# Mutating a minibinder against a response regulator receiver protein

The surface our binder covers is made of two helices and the strand between them, on a response regulator receiver protein from Desulfobulbaceae. One helix and the strand offer a largely hydrophobic patch edged with charges. The other helix mixes charged side chains with a tyrosine and a leucine.

Here is the target: MEKKQRGFKVLLVDDEDIFREATARQLTVRGFVVLTAASGEEALTVVSSDPPEVVVLDQEMPGLHGSDTFVEIKKINPLIEVIMLTGNTSVDNAIELMRLGTFDYLMKPINIDELLYKIEDAYTRKKLNEKQQRETGQEKPMRA

And here is the starting binder: HPKTFEERQAEQQAAFEKATDIIENGEPTKEELEEIIERIKQVDKDNQTSLLDPFIKRLEEMKNQ

This is the structural model for those sequences.
Amino acid sequence: MEKKQRGFKVLLVDDEDIFREATARQLTVRGFVVLTAASGEEALTVVSSDPPEVVVLDQEMPGLHGSDTFVEIKKINPLIEVIMLTGNTSVDNAIELMRLGTFDYLMKPINIDELLYKIEDAYTRKKLNEKQQRETGQEKPMRA
Amino acid sequence: HPKTFEERQAEQQAAFEKATDIIENGEPTKEELEEIIERIKQVDKDNQTSLLDPFIKRLEEMKNQ
């Protein structure tokens, strides 16, 4: 499958209205179909009712924390790819994100070109995983 | 022959896992630290990213102790 398309659905989850709206606009201008959520709880509702291909998820949110939201998204649909956004620059946080099973994260403040690259990478990986699932009965590594 | 998307992702994941193991469980030599630091720099360059910068900082600190 050709990896030039951007017409796929991305869910952006962030509790800061100005950042969320600005980032959603930047992604929309660049060709994505963008859904938004202001909380982890709202994100789970969207994932269940209107599943995106890729979720961009802020780690630091009040209420349901981004790491907990990540876990719940993967329980609902393990094929959804999640990119975590974090303001925590420590290596300890990066290791913790790895332990959750997230290898796609970005440090805030975000560079939009880097975010675009990661979204496209995540979509490619999702499509490869979907291809592999069509081979029912084969042993495949499972990701959390 | 340029690396495929899958190869770049696998190399990034492997470097991530190795660096984490050294940081959490290792008693690395200075030579081992130099090798993983250079590996991470190569992986970040190949993927046009700086995602592993926190690991480089931590490994450099360990090397200088």
């Amino acid at each position: 499958m050709e990896k030039k398309q951007r017409g796929f659905k991305v869910l952006l989850v962030d509790d800061e209205d100005i950042f969320r709206e600005a980032t959603a606009r930047q992604l929309t201008v660049r060709g994505f179909v963008v859904l938004t959520a202001a909380s982890g709880e709202e994100a789970l509702t969207v994932v269940s009712s209107d599943p995106p291909e890729v979720v961009v998820l802020d780690q630091e949110m009040p209420g349901l924390h981004g790491s907990d939201t990540f876990v719940e998204i993967k329980k609902i649909n393990p094929l959804i790819e999640v990119i975590m956004l974090t303001g925590n620059t420590s290596v300890d946080n990066a290791i913790e994100l790895m332990r959750l099973g997230t290898f796609d994260y970005l440090m805030k403040p975000i560079n939009i070109d880097e975010l675009l690259y990661k979204i496209e990478d995540a979509y490619t990986r999702k499509k490869l995983n979907e291809k592999q699932q069509r081979e029912t009965g084969q042993e495949k590594p499972m990701r959390a | 022959h340029p690396k495929t998307f899958e190869e770049r992702q696998a190399e990034q994941q492997a470097a991530f896992e190795k660096a984490t193991d050294i940081i959490e469980n290792g008693e690395p030599t200075k030579e081992e630290l130099e090798e993983i630091i250079e590996r991470i720099k190569q992986v970040d360059k190949d993927n046009q990213t700086s995602l592993l910068d926190p690991f480089i900082k931590r490994l450099e600190e360990m090397k200088n102790q």

The binder has 65 residues, and every target residue we meet is numbered 89 or above. The binder's first helix runs across the site, from F5 against target D121 and T124 to E24 beside target R99. A loop reaches target E114 and Y105, and the third helix rests on target V91.

All structures and binding effects here, however plausible, are computed and have not been measured. Each design is made from the best so far, the incumbent, and compared with it.

(1) We begin with Q9N in the first helix, where the glutamine grazes target K118, D121 and R125. The mutation is predicted to be tolerated, and the start remains the incumbent. The shorter asparagine brushes only R125, so those faint contacts probably matter little.

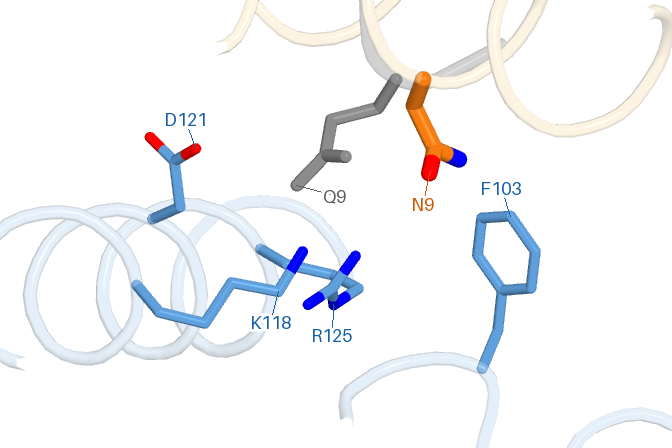
Q9N with target F103, K118, D121 and R125, showing the old side chain in gray, the new in orange and target residues in blue. These views use one predicted model apiece and draw its polar contacts as dashes; the text goes by what most predictions agree on, which may be fewer bonds.

(2) Next come T49S in the loop and L52F in the third helix. T49 hydrogen-bonds to target E114, while L52 has no lasting target contact. This design ranks far higher and becomes the incumbent. S49 hydrogen-bonds to both E114 and K118, binder S50 gains backbone and side-chain bonds to E114, and binder Q48 settles against Y117. F52 still has no steady partner on the target. Losing a methyl group may let the loop sit closer, or the phenylalanine may support it from within; we cannot separate the two.

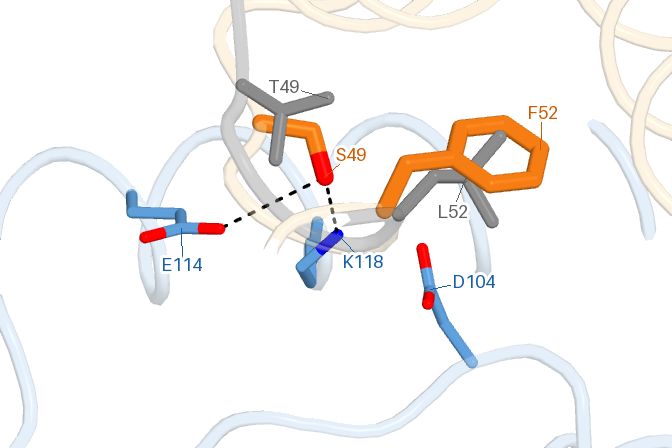
T49S and L52F with target D104, E114 and K118.

(3) S49E replaces the serine bonded to target E114 and K118. The design ranks lower, so serine stays. Glutamate forms a salt bridge with K118 but lies near the negative D104, and the loop loses its Q48 packing and S50 backbone bond. Repulsion and a disturbed loop probably outweigh the new charge pair.

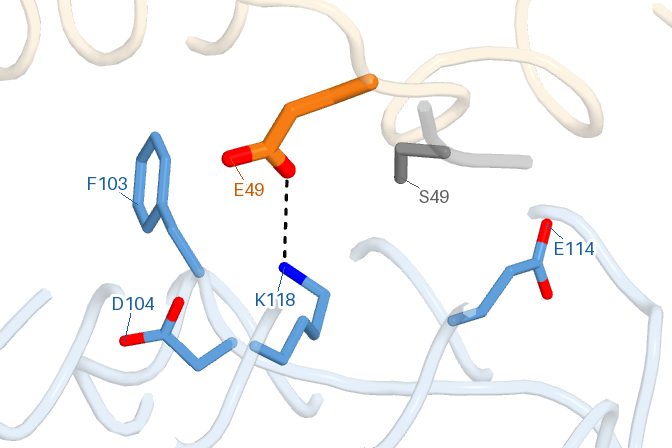
S49E with target F103, D104, E114 and K118.

(4) Q48M changes the loop glutamine lying against target Y117. The ranking hardly moves, and we keep the incumbent. Methionine rests on the same ring, suggesting that this contact does not need the amide.

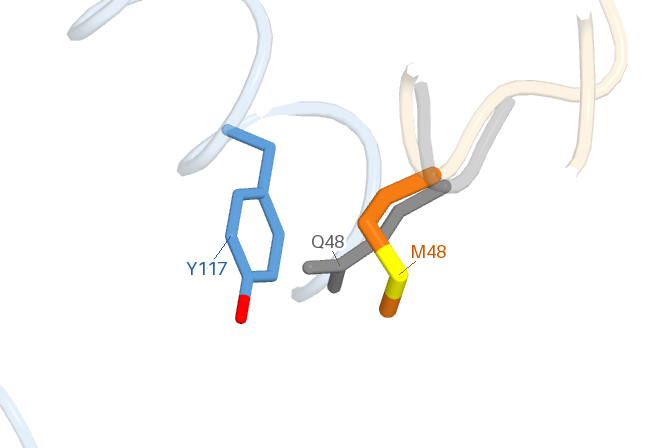
Q48M with target Y117.

(5) Now take S50Y with P54Q. S50 hydrogen-bonds to target E114, and P54, in the third helix, nestles against target V91 and M107. The pair is predicted to be severely damaging. The binder cannot be placed reliably, so there are no new contacts to interpret. Either larger side chain could be responsible.

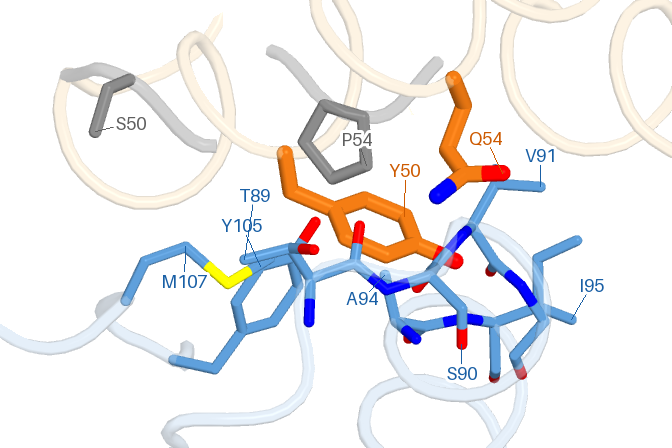
S50Y and P54Q laid onto the earlier design's pose, with target T89, S90, V91, D92, A94, I95, Y105 and M107.

(6) P54Y alone changes the proline on target V91 and M107. It ranks far lower, again without a trustworthy pose. This position by itself can therefore upset the modelled complex, perhaps because a large ring cannot fit where the compact proline sits.

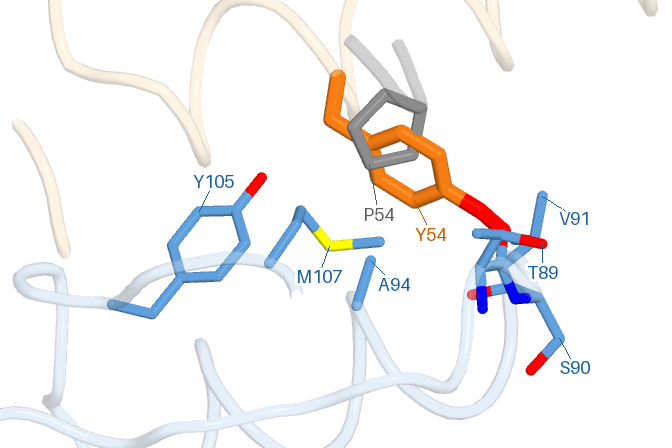
P54Y with target T89, S90, V91, A94, Y105 and M107.

(7) In the first helix, consider F5L and R8K. The incumbent's F5 lies across target D121, T124, R125 and L128, while R8 hydrogen-bonds to Y117 and pairs with D121. The design ranks lower. Leucine only skims L128 and N129, lysine holds no steady contact, and the loop loses hydrogen bonds. The broad ring and the arginine's guanidinium group probably secure this end, though their shares are unknown.

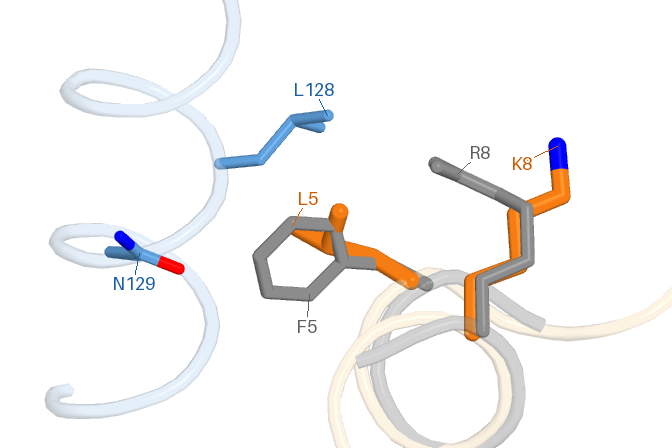
F5L and R8K near target L128 and N129, with the old binder laid onto the new pose.

(8) S49V and P54L replace the serine bonded to target E114 and K118 and the proline against V91 and M107. Together they rank far lower, and no dependable pose emerges. Valine lacks the hydroxyl and leucine is bulkier than proline, so either might disrupt the fit.

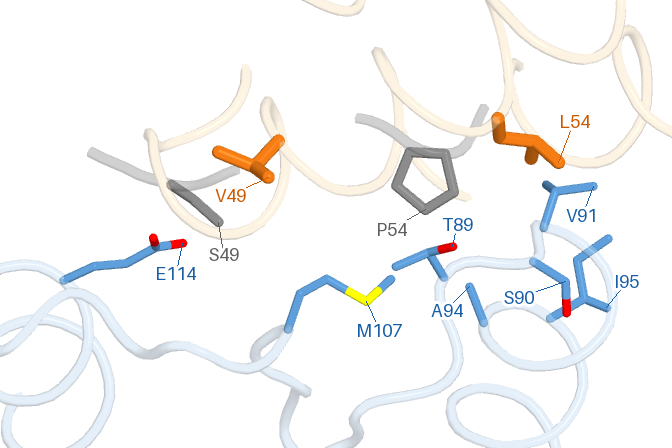
S49V and P54L laid onto the earlier design's pose, with target T89, S90, V91, A94, I95, M107 and E114.

(9) T20I alters a first-helix contact with target I95, and P54I alters the contact with V91 and M107. The combination is predicted to be strongly damaging. I20 still meets I95, and I54 touches V91, A94 and Y105, but the binder shifts and F5 loses D121, T124 and L128. Extra bulk at 54 may push it out of register, although T20I could contribute.

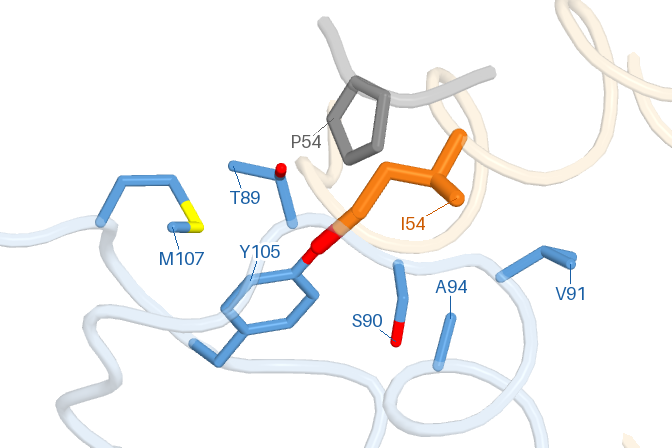
P54I with target T89, S90, V91, A94, Y105 and M107.

(10) Q12H and E24K both fall in the first helix. Q12 lightly touches target D104, and E24 forms a salt bridge with R99. This design ranks far lower. H12 lies against F103, K24 pairs with D92, and the binder moves, loosening the hold of F5 and R8. The reversed charge may draw the helix toward a different partner, but neither mutation is tested alone.

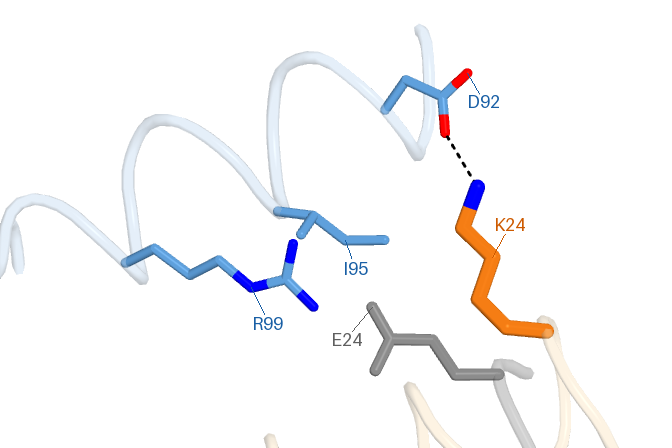
E24K with target D92, I95 and R99.

(11) Q12K changes that same glutamine at the edge of target D104. It is predicted to be advantageous, and this design becomes the incumbent. Lysine makes a salt bridge with D104. Its length and positive charge likely turn a glancing contact into a useful one.

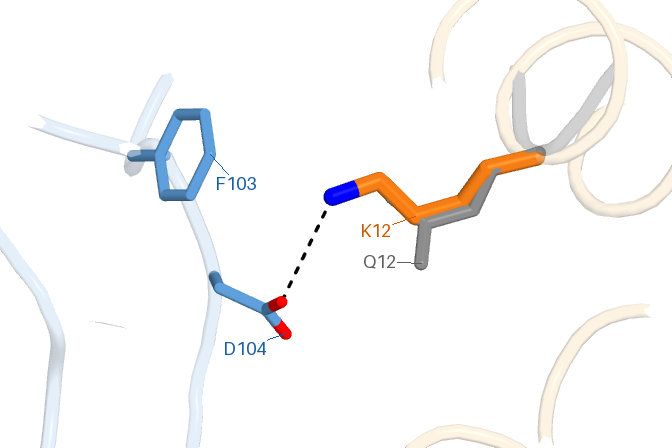
Q12K with target F103 and D104.

(12) S50R replaces the loop serine that holds target E114 through backbone and side chain. It ranks about level and is not carried forward. Arginine keeps the backbone bond and swaps the other for a salt bridge, apparently an even trade.

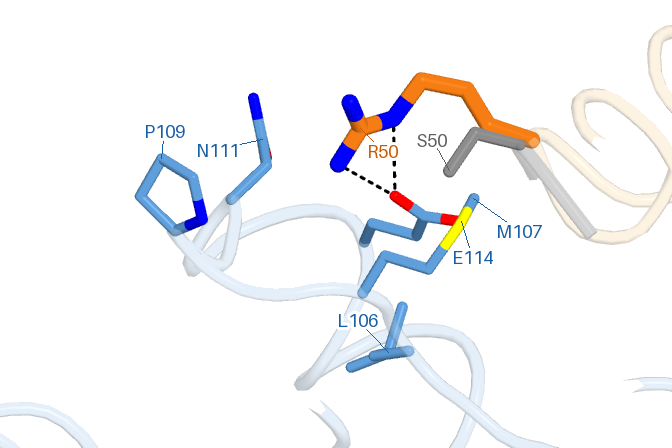
S50R with target L106, M107, P109, N111 and E114.

(13) D46P sits late in the second helix, where the aspartate just brushes target Y117. The design ranks far lower. Proline makes no stable target contact, and farther away F5 loses T124 and L128 while R8 loses its hydrogen bond to Y117. Lacking a backbone amide hydrogen, proline may distort this helix and displace its neighbours.

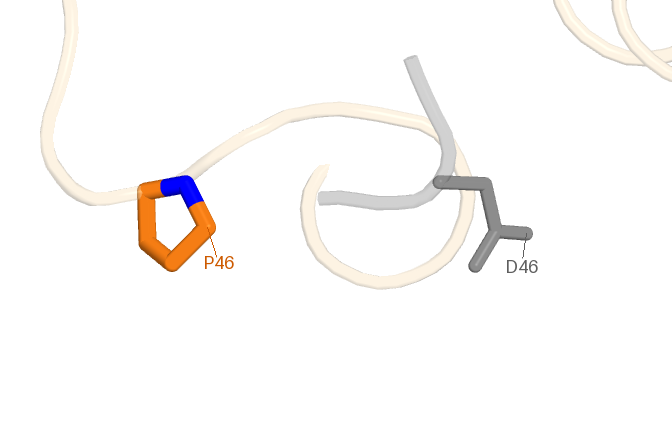
D46P with the old binder laid onto the new pose and no target residue near enough to draw.

(14) F5V replaces the ring spanning target D121, T124, R125 and L128, and N47F replaces a second-helix residue grazing Y117 and D121. The pair is predicted to be damaging. Valine no longer reaches L128, F47 only brushes Y117, and R8 stops packing against that tyrosine. The shorter reach at 5 is a plausible cause, though N47F may share the blame.

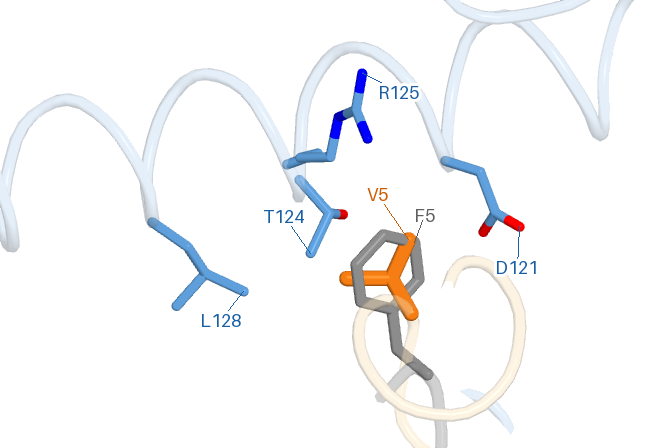
F5V with target D121, T124, R125 and L128.

(15) E6R reverses a first-helix charge that scarcely meets target L128. It is predicted to be tolerated, and the incumbent stands. Arginine only skims L128 and Q132, so this position seems peripheral.

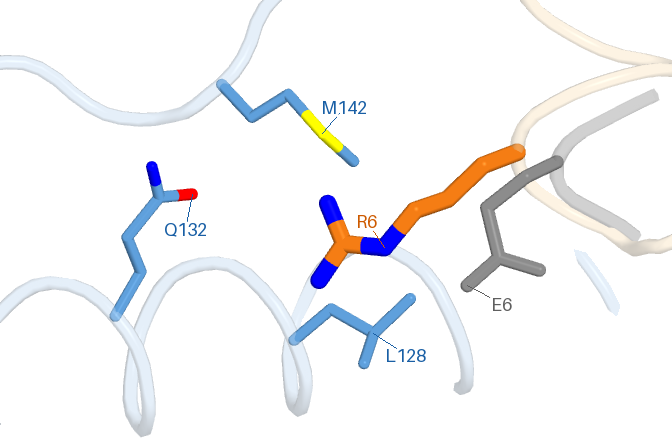
E6R with target L128, Q132 and M142.

(16) F5Y adds a hydroxyl to the ring on target D121, T124, R125 and L128, while T20L changes the threonine on I95. The design ranks far lower. L20 keeps I95, Y5 loses T124, and packing disappears between R8 and target Y117 and between Q9 and target F103. These modest changes do not fully explain so large a drop or single out either mutation.

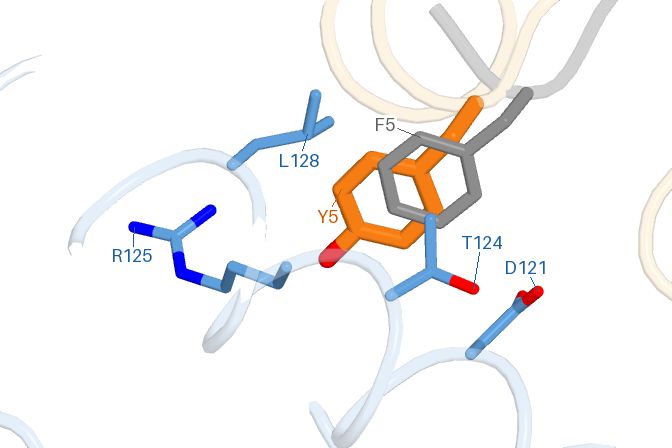
F5Y with target D121, T124, R125 and L128.

(17) Q9M changes a glutamine that now rests on target F103, and E27K changes a loop residue with no persistent target contact. The ranking is essentially unchanged, and neither is kept. Methionine also lies on F103 and K27 finds no steady partner, which probably explains the tie.

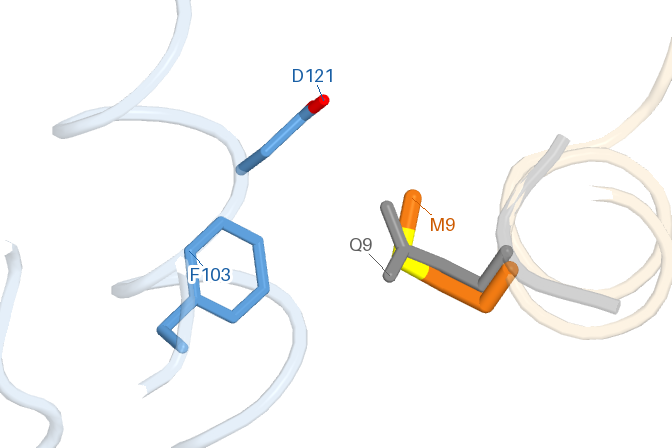
Q9M with target F103 and D121.

The best overall is design 11, which carries Q12K, T49S and L52F. It ranks far higher than the start, and its interface is predicted with confidence.

Its sequence is: HPKTFEERQAEKQAAFEKATDIIENGEPTKEELEEIIERIKQVDKDNQSSLFDPFIKRLEEMKNQ

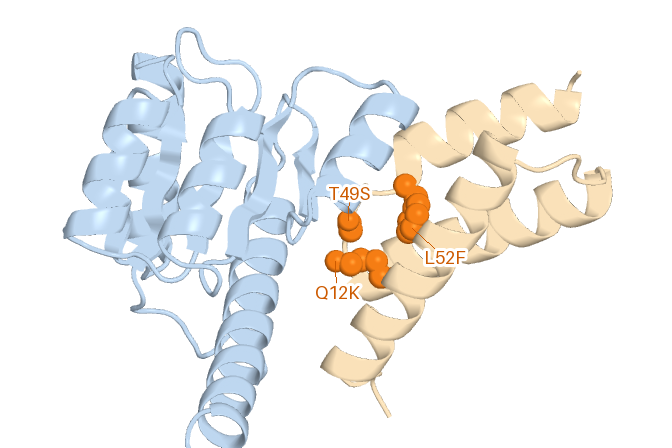
The final complex, with the target pale blue, the binder pale orange and the side chains changed by Q12K, T49S and L52F as orange spheres.

So what does this target want? On its hydrophobic patch, the predictions favor largely nonpolar cover: binder F16, T20, L51, P54 and F55 over target V91, I95, M98, Y105 and M107. Around that patch they favor complementary charges, with binder K12, E24 and R58 facing target D104, R99 and D92. Along the other target helix, they favor phenylalanine at binder position 5, arginine at 8 for Y117 and D121, and a loop that hydrogen-bonds to E114 and K118, with a small serine at 49 accompanied by F52.

Binder positions 6, 9, 27 and 48 accept the substitutions tried, and 50 accepts arginine. The predictions argue against larger residues at 54, proline at 46 and a negative charge at 49. They also caution against replacing F5, R8 or T20 or reversing the charge at 24, though that evidence comes only from paired mutations.